# Editing a nanobody against a RelE/ParE toxin

The target was an Acetobacter toxin of the RelE/ParE family, from a type II toxin-antitoxin system. The binding site spanned a loop and strand near its N-terminus and the helical surface that follows them.

Target sequence: MSNQPILEPPYTFKIKKDVLKTLRKLDTPIRERFLSKLMERCYSPYVPSAALRGKLAGYYKIKVGGLRLIYTVVDQKMLLLVVLIDKRENDDVYS

Starting nanobody (VHH): EVQLVESGGGLVQAGGSLRLSCVASGIIPGISSMAWYRQPPGNERDWVATIVKRYIQYADSVKGRFTVSRDNAKNTLYLQMNSLEPEDTATYYCWDMVRFIWGQGTLVTVSS

The two are predicted to dock like this:
């Protein structure tokens, strides 16, 4: 009745336990932005500009600040599996 | 400090309904990223549902039977559980995903 529209993206996400430990260590605003962007990505997870190359081909990134969250898509389950959060490739940018 | 308190659990017959509440107290800017988990007796915690802003996801085992809602003015997260089955018996926890804070849980027992 007074409910705002609830959006159910076609994909869900799951975060591996070791990634949750990393997420816990982040500043609260960064963690909140990652979660928000991740849920939004569940609408359309194949984003060409976010696709990784080389050793990480088949994976995608979400960036917040100097960090990136990396996921892969498991189409049979309509699932984004979050496998890593790390610093962006330029290590000196983080120091 | 922020605390989460679940309530609304109890004993219910199969096919019945319960509504759980999770009230956030303390100085809190909002409950925008929350989840429900449950721990059946003798088992690990299982994911039930997640709500981030206006986005919501459900575990397959509860989809269509459980509904999550949120009242930000009251800092309260709800879990409406319909068509309850004995396998829904568990302690239900809410979790603030941003602050990594768990409630103490509320027990739901579904008898056949």
């Amino acid at each position: 009745m007074s409910n705002q529209p609830i959006l159910e993206p076609p994909y869900t996400f799951k975060i591996k336990k070791d990634v949750l430990k990393t997420l816990r260590k982040l500043d609260t605003p960064i963690r909140e932005r990652f979660l928000s962007k991740l849920m939004e990505r569940c609408y359309s997870p194949y984003v060409p500009s976010a696709a990784l190359r080389g050793k990480l081909a088949g994976y995608y990134k979400i960036k917040v600040g100097g960090l990136r969250l990396i996921y892969t898509v498991v189409d049979q389950k309509m699932l984004l599996l979050v496998v890593l959060i790390d610093k962006r490739e330029n290590d000196d940018v983080y120091s | 400090e922020v605390q989460l308190v679940e309530s609304g659990g109890g004993l219910v017959q199969a096919g019945g309904s319960l509504r759980l509440s999770c009230v956030a107290s303390g100085i809190i800017p909002g409950i925008s990223s929350m989840a429900w988990y449950r721990q059946p007796p003798g088992n690990e915690r299982d994911w039930v549902a997640t709500i981030v802003k206006r986005y919501i996801q459900y575990a397959d085992s509860v989809k269509g039977r459980f509904t999550v809602s949120r009242d930000n003015a009251k800092n309260t997260l709800y879990l409406q559980m319909n068509s309850l089955e004995p396998e829904d018996t568990a302690t239900y926890y809410c979790w603030d995903m941003v602050r990594f804070i768990w409630g103490q849980g509320t027990l739901v027992t579904v008898s056949s």

Residues are numbered sequentially along each chain, not by an antibody scheme. All structures were computed rather than measured, as was every verdict on whether binding rose, fell or held. Each round edited the baseline, the best design up to that point.

## Round 1: Q57W

The nanobody's Gln57, in CDR2, lay against the toxin's Thr12 and Met39. With tryptophan there, the design ranked far lower. No reliable binding arrangement emerged, perhaps because the rigid double ring did not fit.

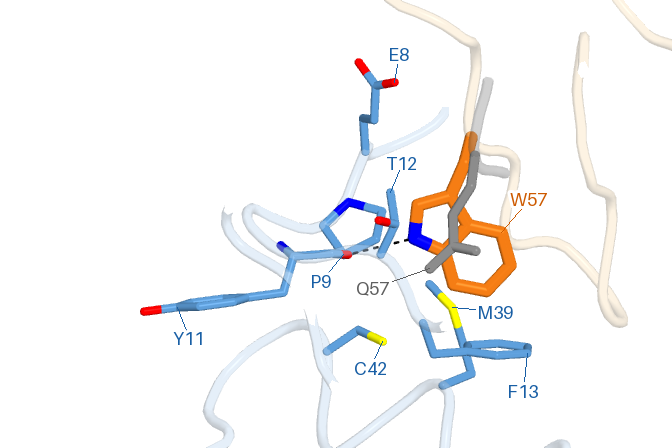
Q57W near the toxin's Thr12, Phe13 and Met39, with the old side chain gray, the new one orange and target residues blue. These views use one predicted model apiece and draw its polar contacts as dashes; the discussion ignores those that don't recur across predictions.

## Round 2: Y55E and Q57R

CDR2's Tyr55 touched the toxin's Leu7, Pro9, Met39, Glu40 and Tyr43, while Gln57 met Thr12 and Met39. Making both charged brought a large predicted loss, and the complex could not be modelled confidently. Charge may suit this largely nonpolar patch poorly, though either substitution could have been responsible.

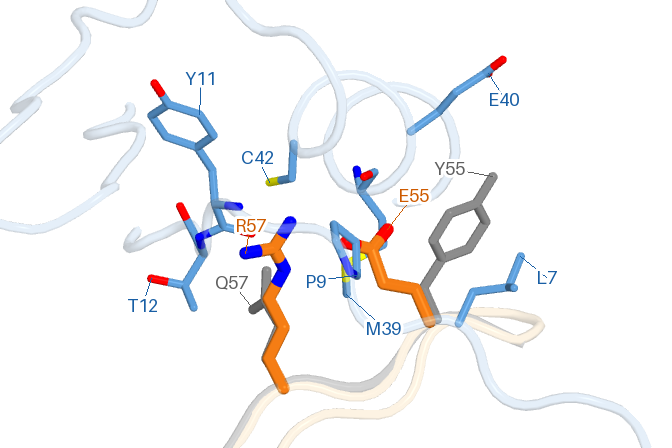
Y55E and Q57R laid onto the earlier design's pose, near the toxin's Pro9, Met39 and Glu40.

## Round 3: I56W

Ile56 in CDR2 rested on the toxin's Ile6 and formed a backbone hydrogen bond with Leu7. Tryptophan weakened the modelled interaction. It touched the toxin's Ile6, Leu7 and Glu8, but the backbone bonds from nanobody positions 54 and 56 to Leu7 disappeared. Its bulk probably disturbed the pairing of the chains.

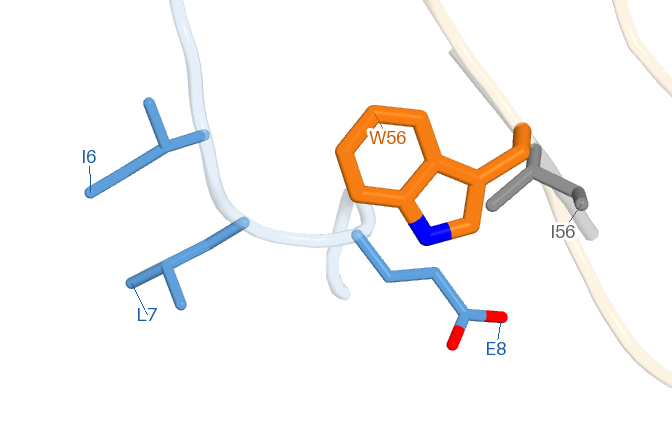
I56W beside the toxin's Ile6, Leu7 and Glu8.

## Round 4: F100Y

Phe100 in CDR3 sat against the toxin's Leu23, Arg24 and Arg31. Tyrosine added only a hydroxyl, yet the predicted effect was strongly negative. It hydrogen-bonded to the toxin's Leu20 backbone but lost contact with Leu23, suggesting that the new bond came at the cost of nonpolar packing.

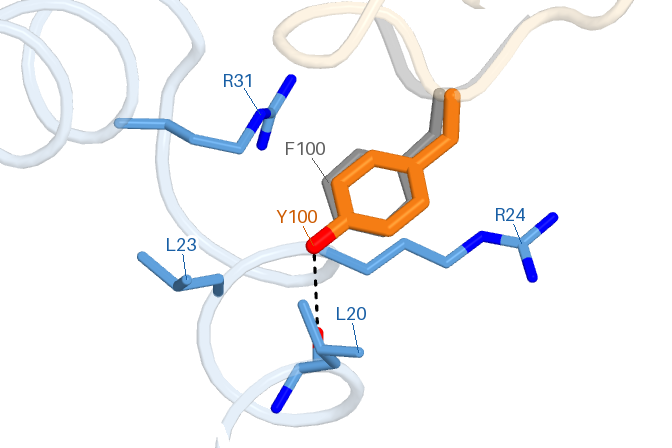
F100Y among the toxin's Leu20, Leu23, Arg24 and Arg31.

## Round 5: W95Y and V98I

In CDR3, Trp95 grazed the toxin's Leu20, while Val98 touched Thr28 and Glu32 and hydrogen-bonded through its backbone to Arg31. The double variant was inferior by the score. Tyr95 made no lasting target contact, whereas Ile98 kept valine's contacts and added packing on Arg31. Losing tryptophan may have hurt, but neither substitution was tested alone.

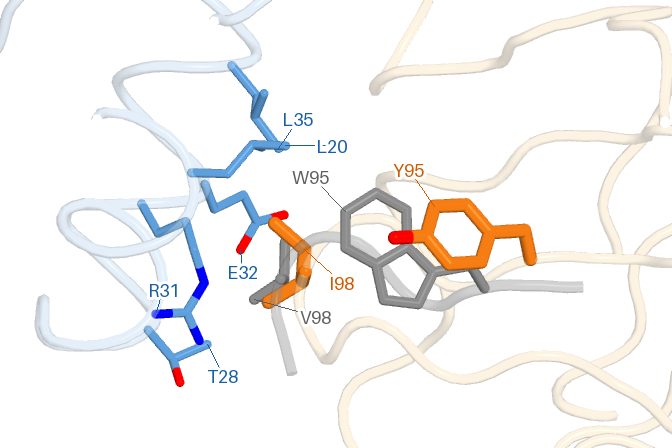
W95Y and V98I near the toxin's Leu20, Thr28, Arg31 and Glu32.

## Round 6: Q57W and M97E

Tryptophan again replaced Gln57, by the toxin's Thr12 and Met39, and glutamate replaced CDR3's Met97, which lay on Phe13 and Leu35. The pair ranked far lower and gave no dependable model of the complex. Q57W alone had done the same, so glutamate's effect remained unknown.

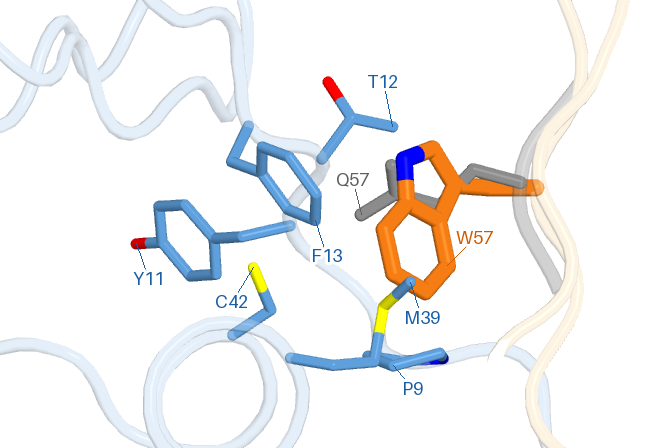
Q57W laid onto the earlier design's pose, near the toxin's Thr12, Phe13 and Met39.

## Round 7: S32T

Ser32 in CDR1 hydrogen-bonded to the toxin's Glu32. Threonine left the modelled interaction essentially unchanged. Its hydroxyl could serve the same role, and the bond persisted. The baseline kept serine.

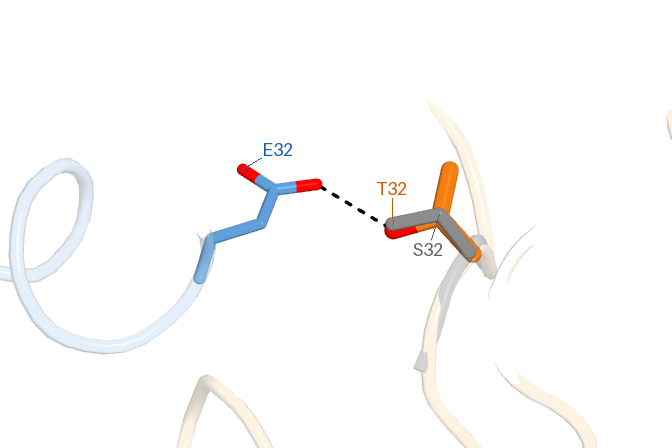
S32T beside the toxin's Glu32.

## Round 8: T50F

Thr50 in CDR2 touched the toxin's Met39. Phenylalanine produced a large predicted loss, leaving the nanobody's placement uncertain. Although aromatic rings often pack well on methionine, there was probably too little room here.

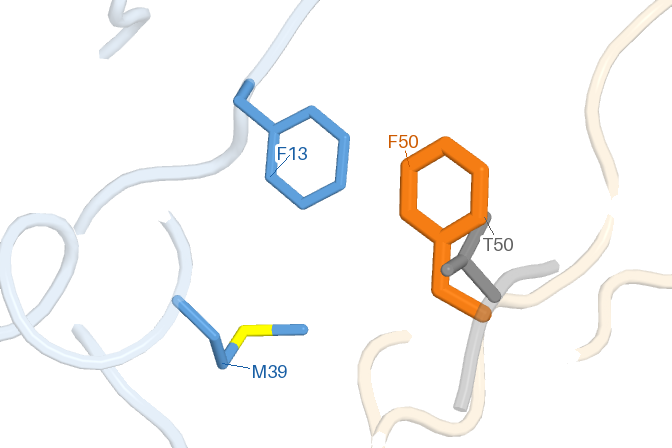
T50F near the toxin's Phe13 and Met39.

## Round 9: Y55V and I56H

These substitutions replaced Tyr55, spread across the toxin's loop and helix, and Ile56, paired with its Leu7 backbone. The design ranked about level and was not kept. Val55 still touched the toxin's Pro9, Met39 and Tyr43, but His56 only brushed Glu8 and Pro9, and the backbone bonds to Leu7 vanished. The contacts did not explain why this cost so little.

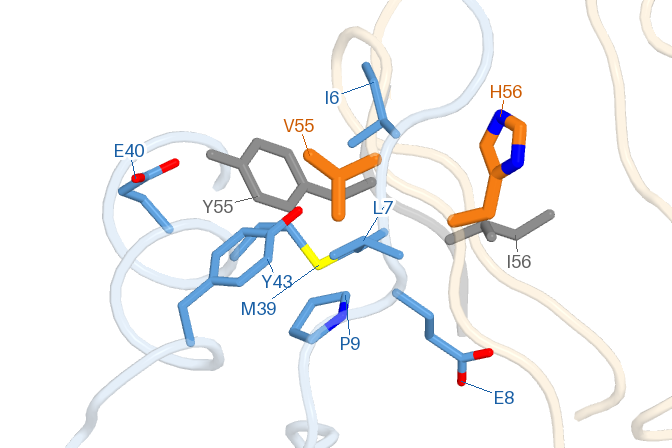
Y55V and I56H near the toxin's Leu7, Pro9, Met39 and Tyr43.

## Round 10: V98D and R99Y

In CDR3, Val98 contacted the toxin's Thr28, Arg31 and Glu32, while Arg99 only skimmed Arg31. With aspartate and tyrosine, predicted binding became much weaker, and no trustworthy complex resulted. Asp98 might have been repelled by the toxin's Glu32, though Tyr99 could also have contributed.

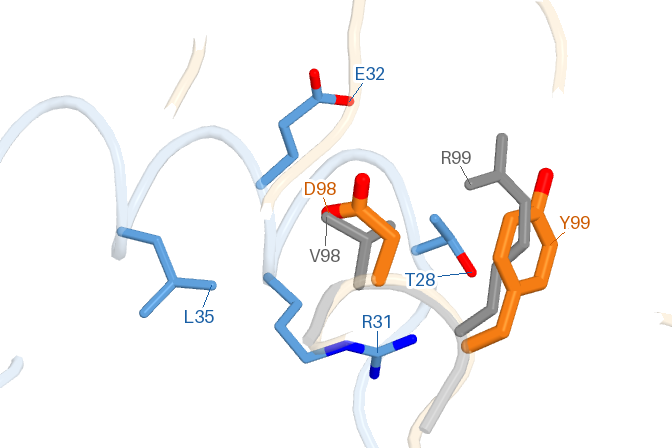
V98D and R99Y near the toxin's Thr28, Arg31 and Glu32.

## Round 11: F100V

Valine replaced the Phe100 ring that lay on the toxin's Leu23, Arg24 and Arg31. The result was far inferior by the score, with no convincing bound structure. Together with round 4, this suggested a need for a large, fully nonpolar side chain.

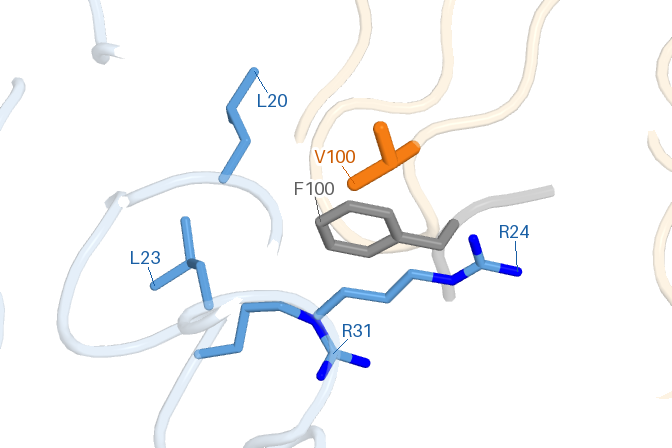
F100V among the toxin's Leu20, Leu23, Arg24 and Arg31.

## Round 12: V98L

Leucine replaced Val98, by the toxin's Thr28, Arg31 and Glu32. The modelled interaction got stronger, and this design became the baseline. Leu98 kept valine's contacts and added packing on Arg31, while the nanobody's Lys53 reached the toxin's Glu32. Extra reach plausibly helped, but Ile98 had made the same contacts in round 5, so leucine's shape or the retained Trp95 may also have mattered.

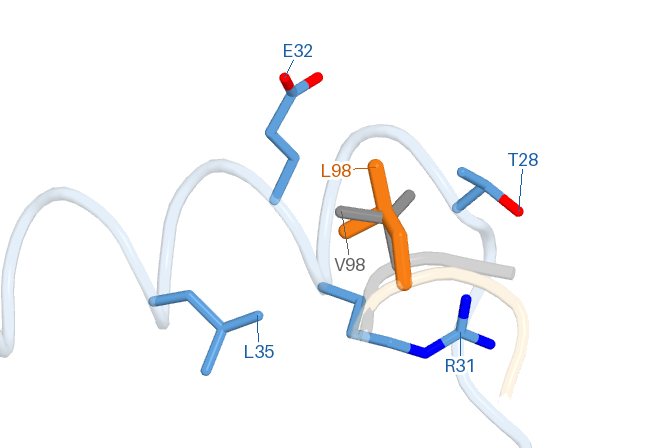
V98L beside the toxin's Thr28, Arg31 and Glu32.

## Round 13: M97S

Met97 in CDR3 packed against the toxin's Phe13 and Leu35. Serine had a strongly negative predicted effect, and the binding mode could not be established. A short polar side chain presumably left those hydrophobic residues uncovered.

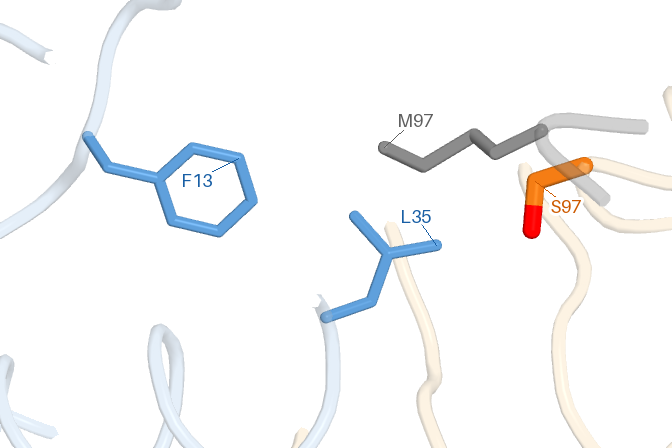
M97S near the toxin's Phe13 and Leu35.

## Round 14: I56V and Q57M

In this baseline, CDR2's Ile56 touched the toxin's Pro5 and paired with its Leu7 backbone. Gln57 touched Thr12 and Met39 and hydrogen-bonded to the Tyr11 backbone. Valine and methionine together gave a predicted gain, and both were carried forward.

Val56 kept the backbone bond and touched the toxin's Ile6 and Glu8. Met57 gave up the Tyr11 bond but extended its packing to Phe13 and Cys42. A flexible nonpolar chain may fit where tryptophan could not, although the credit could not be divided between the substitutions.

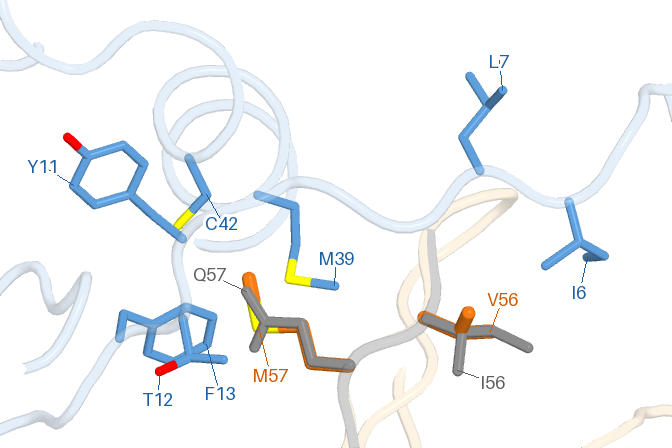
I56V and Q57M near the toxin's Ile6, Leu7, Thr12, Phe13 and Met39.

## Round 15: Y55N

Tyr55 in CDR2 still covered the toxin's Leu7, Pro9, Met39, Glu40 and Tyr43. The asparagine variant ranked higher and took over as the baseline. Asn55 touched only Met39 and Tyr43, but it formed a hydrogen bond to Tyr43, and the nanobody's Val52 regained contact with the toxin's Ser36. A well-placed polar bond apparently outweighed broad contact from the ring.

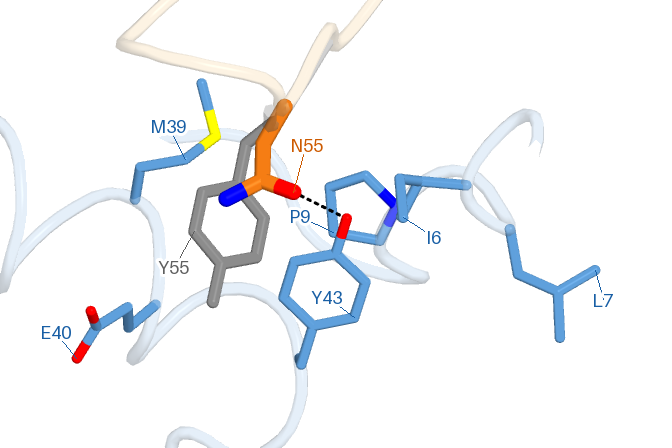
Y55N near the toxin's Met39, Glu40 and Tyr43.

## Round 16: S33R

Ser33 in CDR1 made only glancing contact with the toxin's Leu35. Arginine greatly weakened the modelled interaction, and no credible docked structure was found. A long, charged side chain probably had no room against this hydrophobic spot.

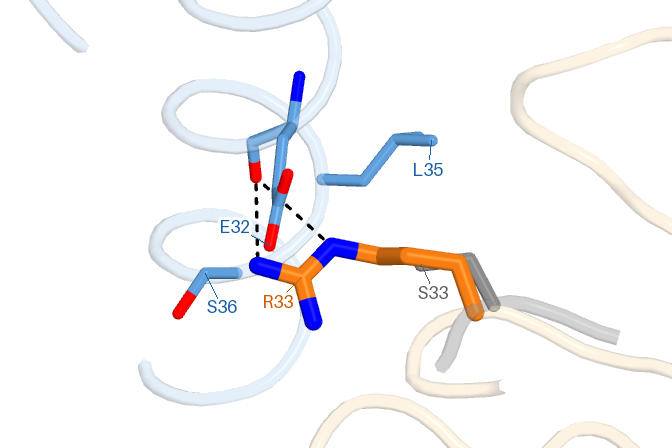
S33R near the toxin's Glu32, Leu35 and Ser36.

## Round 17: V52Y

Val52 in CDR2 nestled against the toxin's Leu35, Ser36 and Met39. Tyrosine caused a large predicted loss. It touched the same residues, but the nanobody's Ser32 lost its hydrogen bond to the toxin's Glu32, and Lys53 lost contact with the toxin's Ser36. The ring may have pushed these neighbors away from the helix.

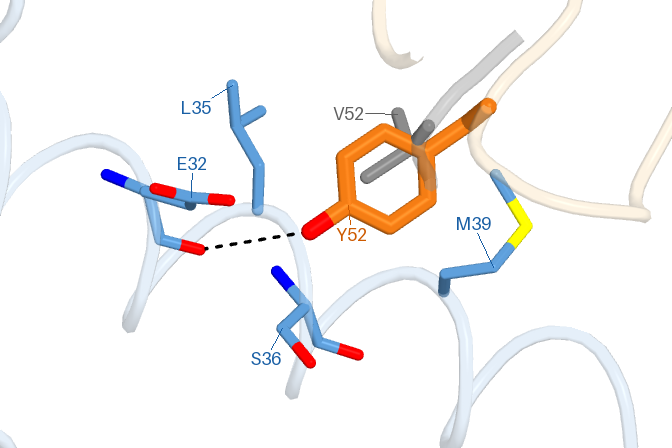
V52Y beside the toxin's Glu32, Leu35, Ser36 and Met39.

## The final design

The best design came from round 15 and carried Y55N, I56V, Q57M and V98L. It ranked far higher than the start, with a confidently predicted interface.

Final sequence: EVQLVESGGGLVQAGGSLRLSCVASGIIPGISSMAWYRQPPGNERDWVATIVKRNVMYADSVKGRFTVSRDNAKNTLYLQMNSLEPEDTATYYCWDMLRFIWGQGTLVTVSS

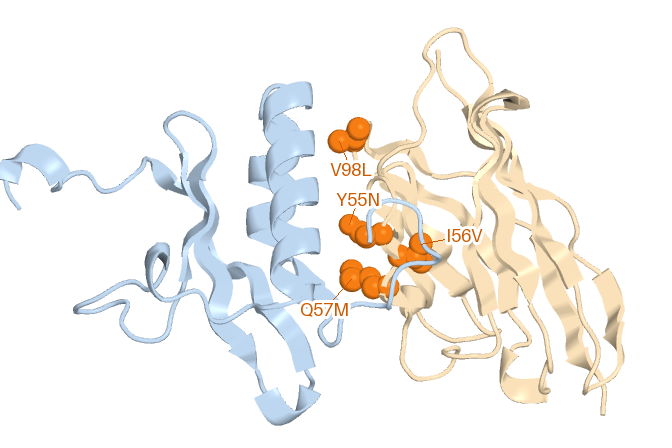
The whole final complex, with the target pale blue, the nanobody pale orange and side chains that differ from the start as orange spheres.

## What this target wants from a binder

The predictions favored well-fitted nonpolar side chains at the core. The nanobody's Met57 and Met97 covered the toxin's Phe13 and, respectively, Met39 and Leu35, while compact Val52 sat on the helix nearby. Leu98 lay along the toxin's Arg31 and Glu32, and the plain aromatic ring of Phe100 met Leu20, Arg24 and Arg31.

Around that core, the models favored small, neutral hydrogen-bonding residues: serine or threonine at position 32 for the toxin's Glu32, and asparagine at 55 for its Tyr43. In the final model, the nanobody's Tyr58 and framework Lys63 also engaged the toxin's Glu8, the lysine through a salt bridge.

The predictions disfavored bulky aromatics at nanobody positions 50, 52, 56 and 57, arginine at 33, serine at 97, and either shrinking Phe100 or giving it a hydroxyl. Charges at 55, 57, 97 and 98 also ranked poorly, though they were tried only in combinations.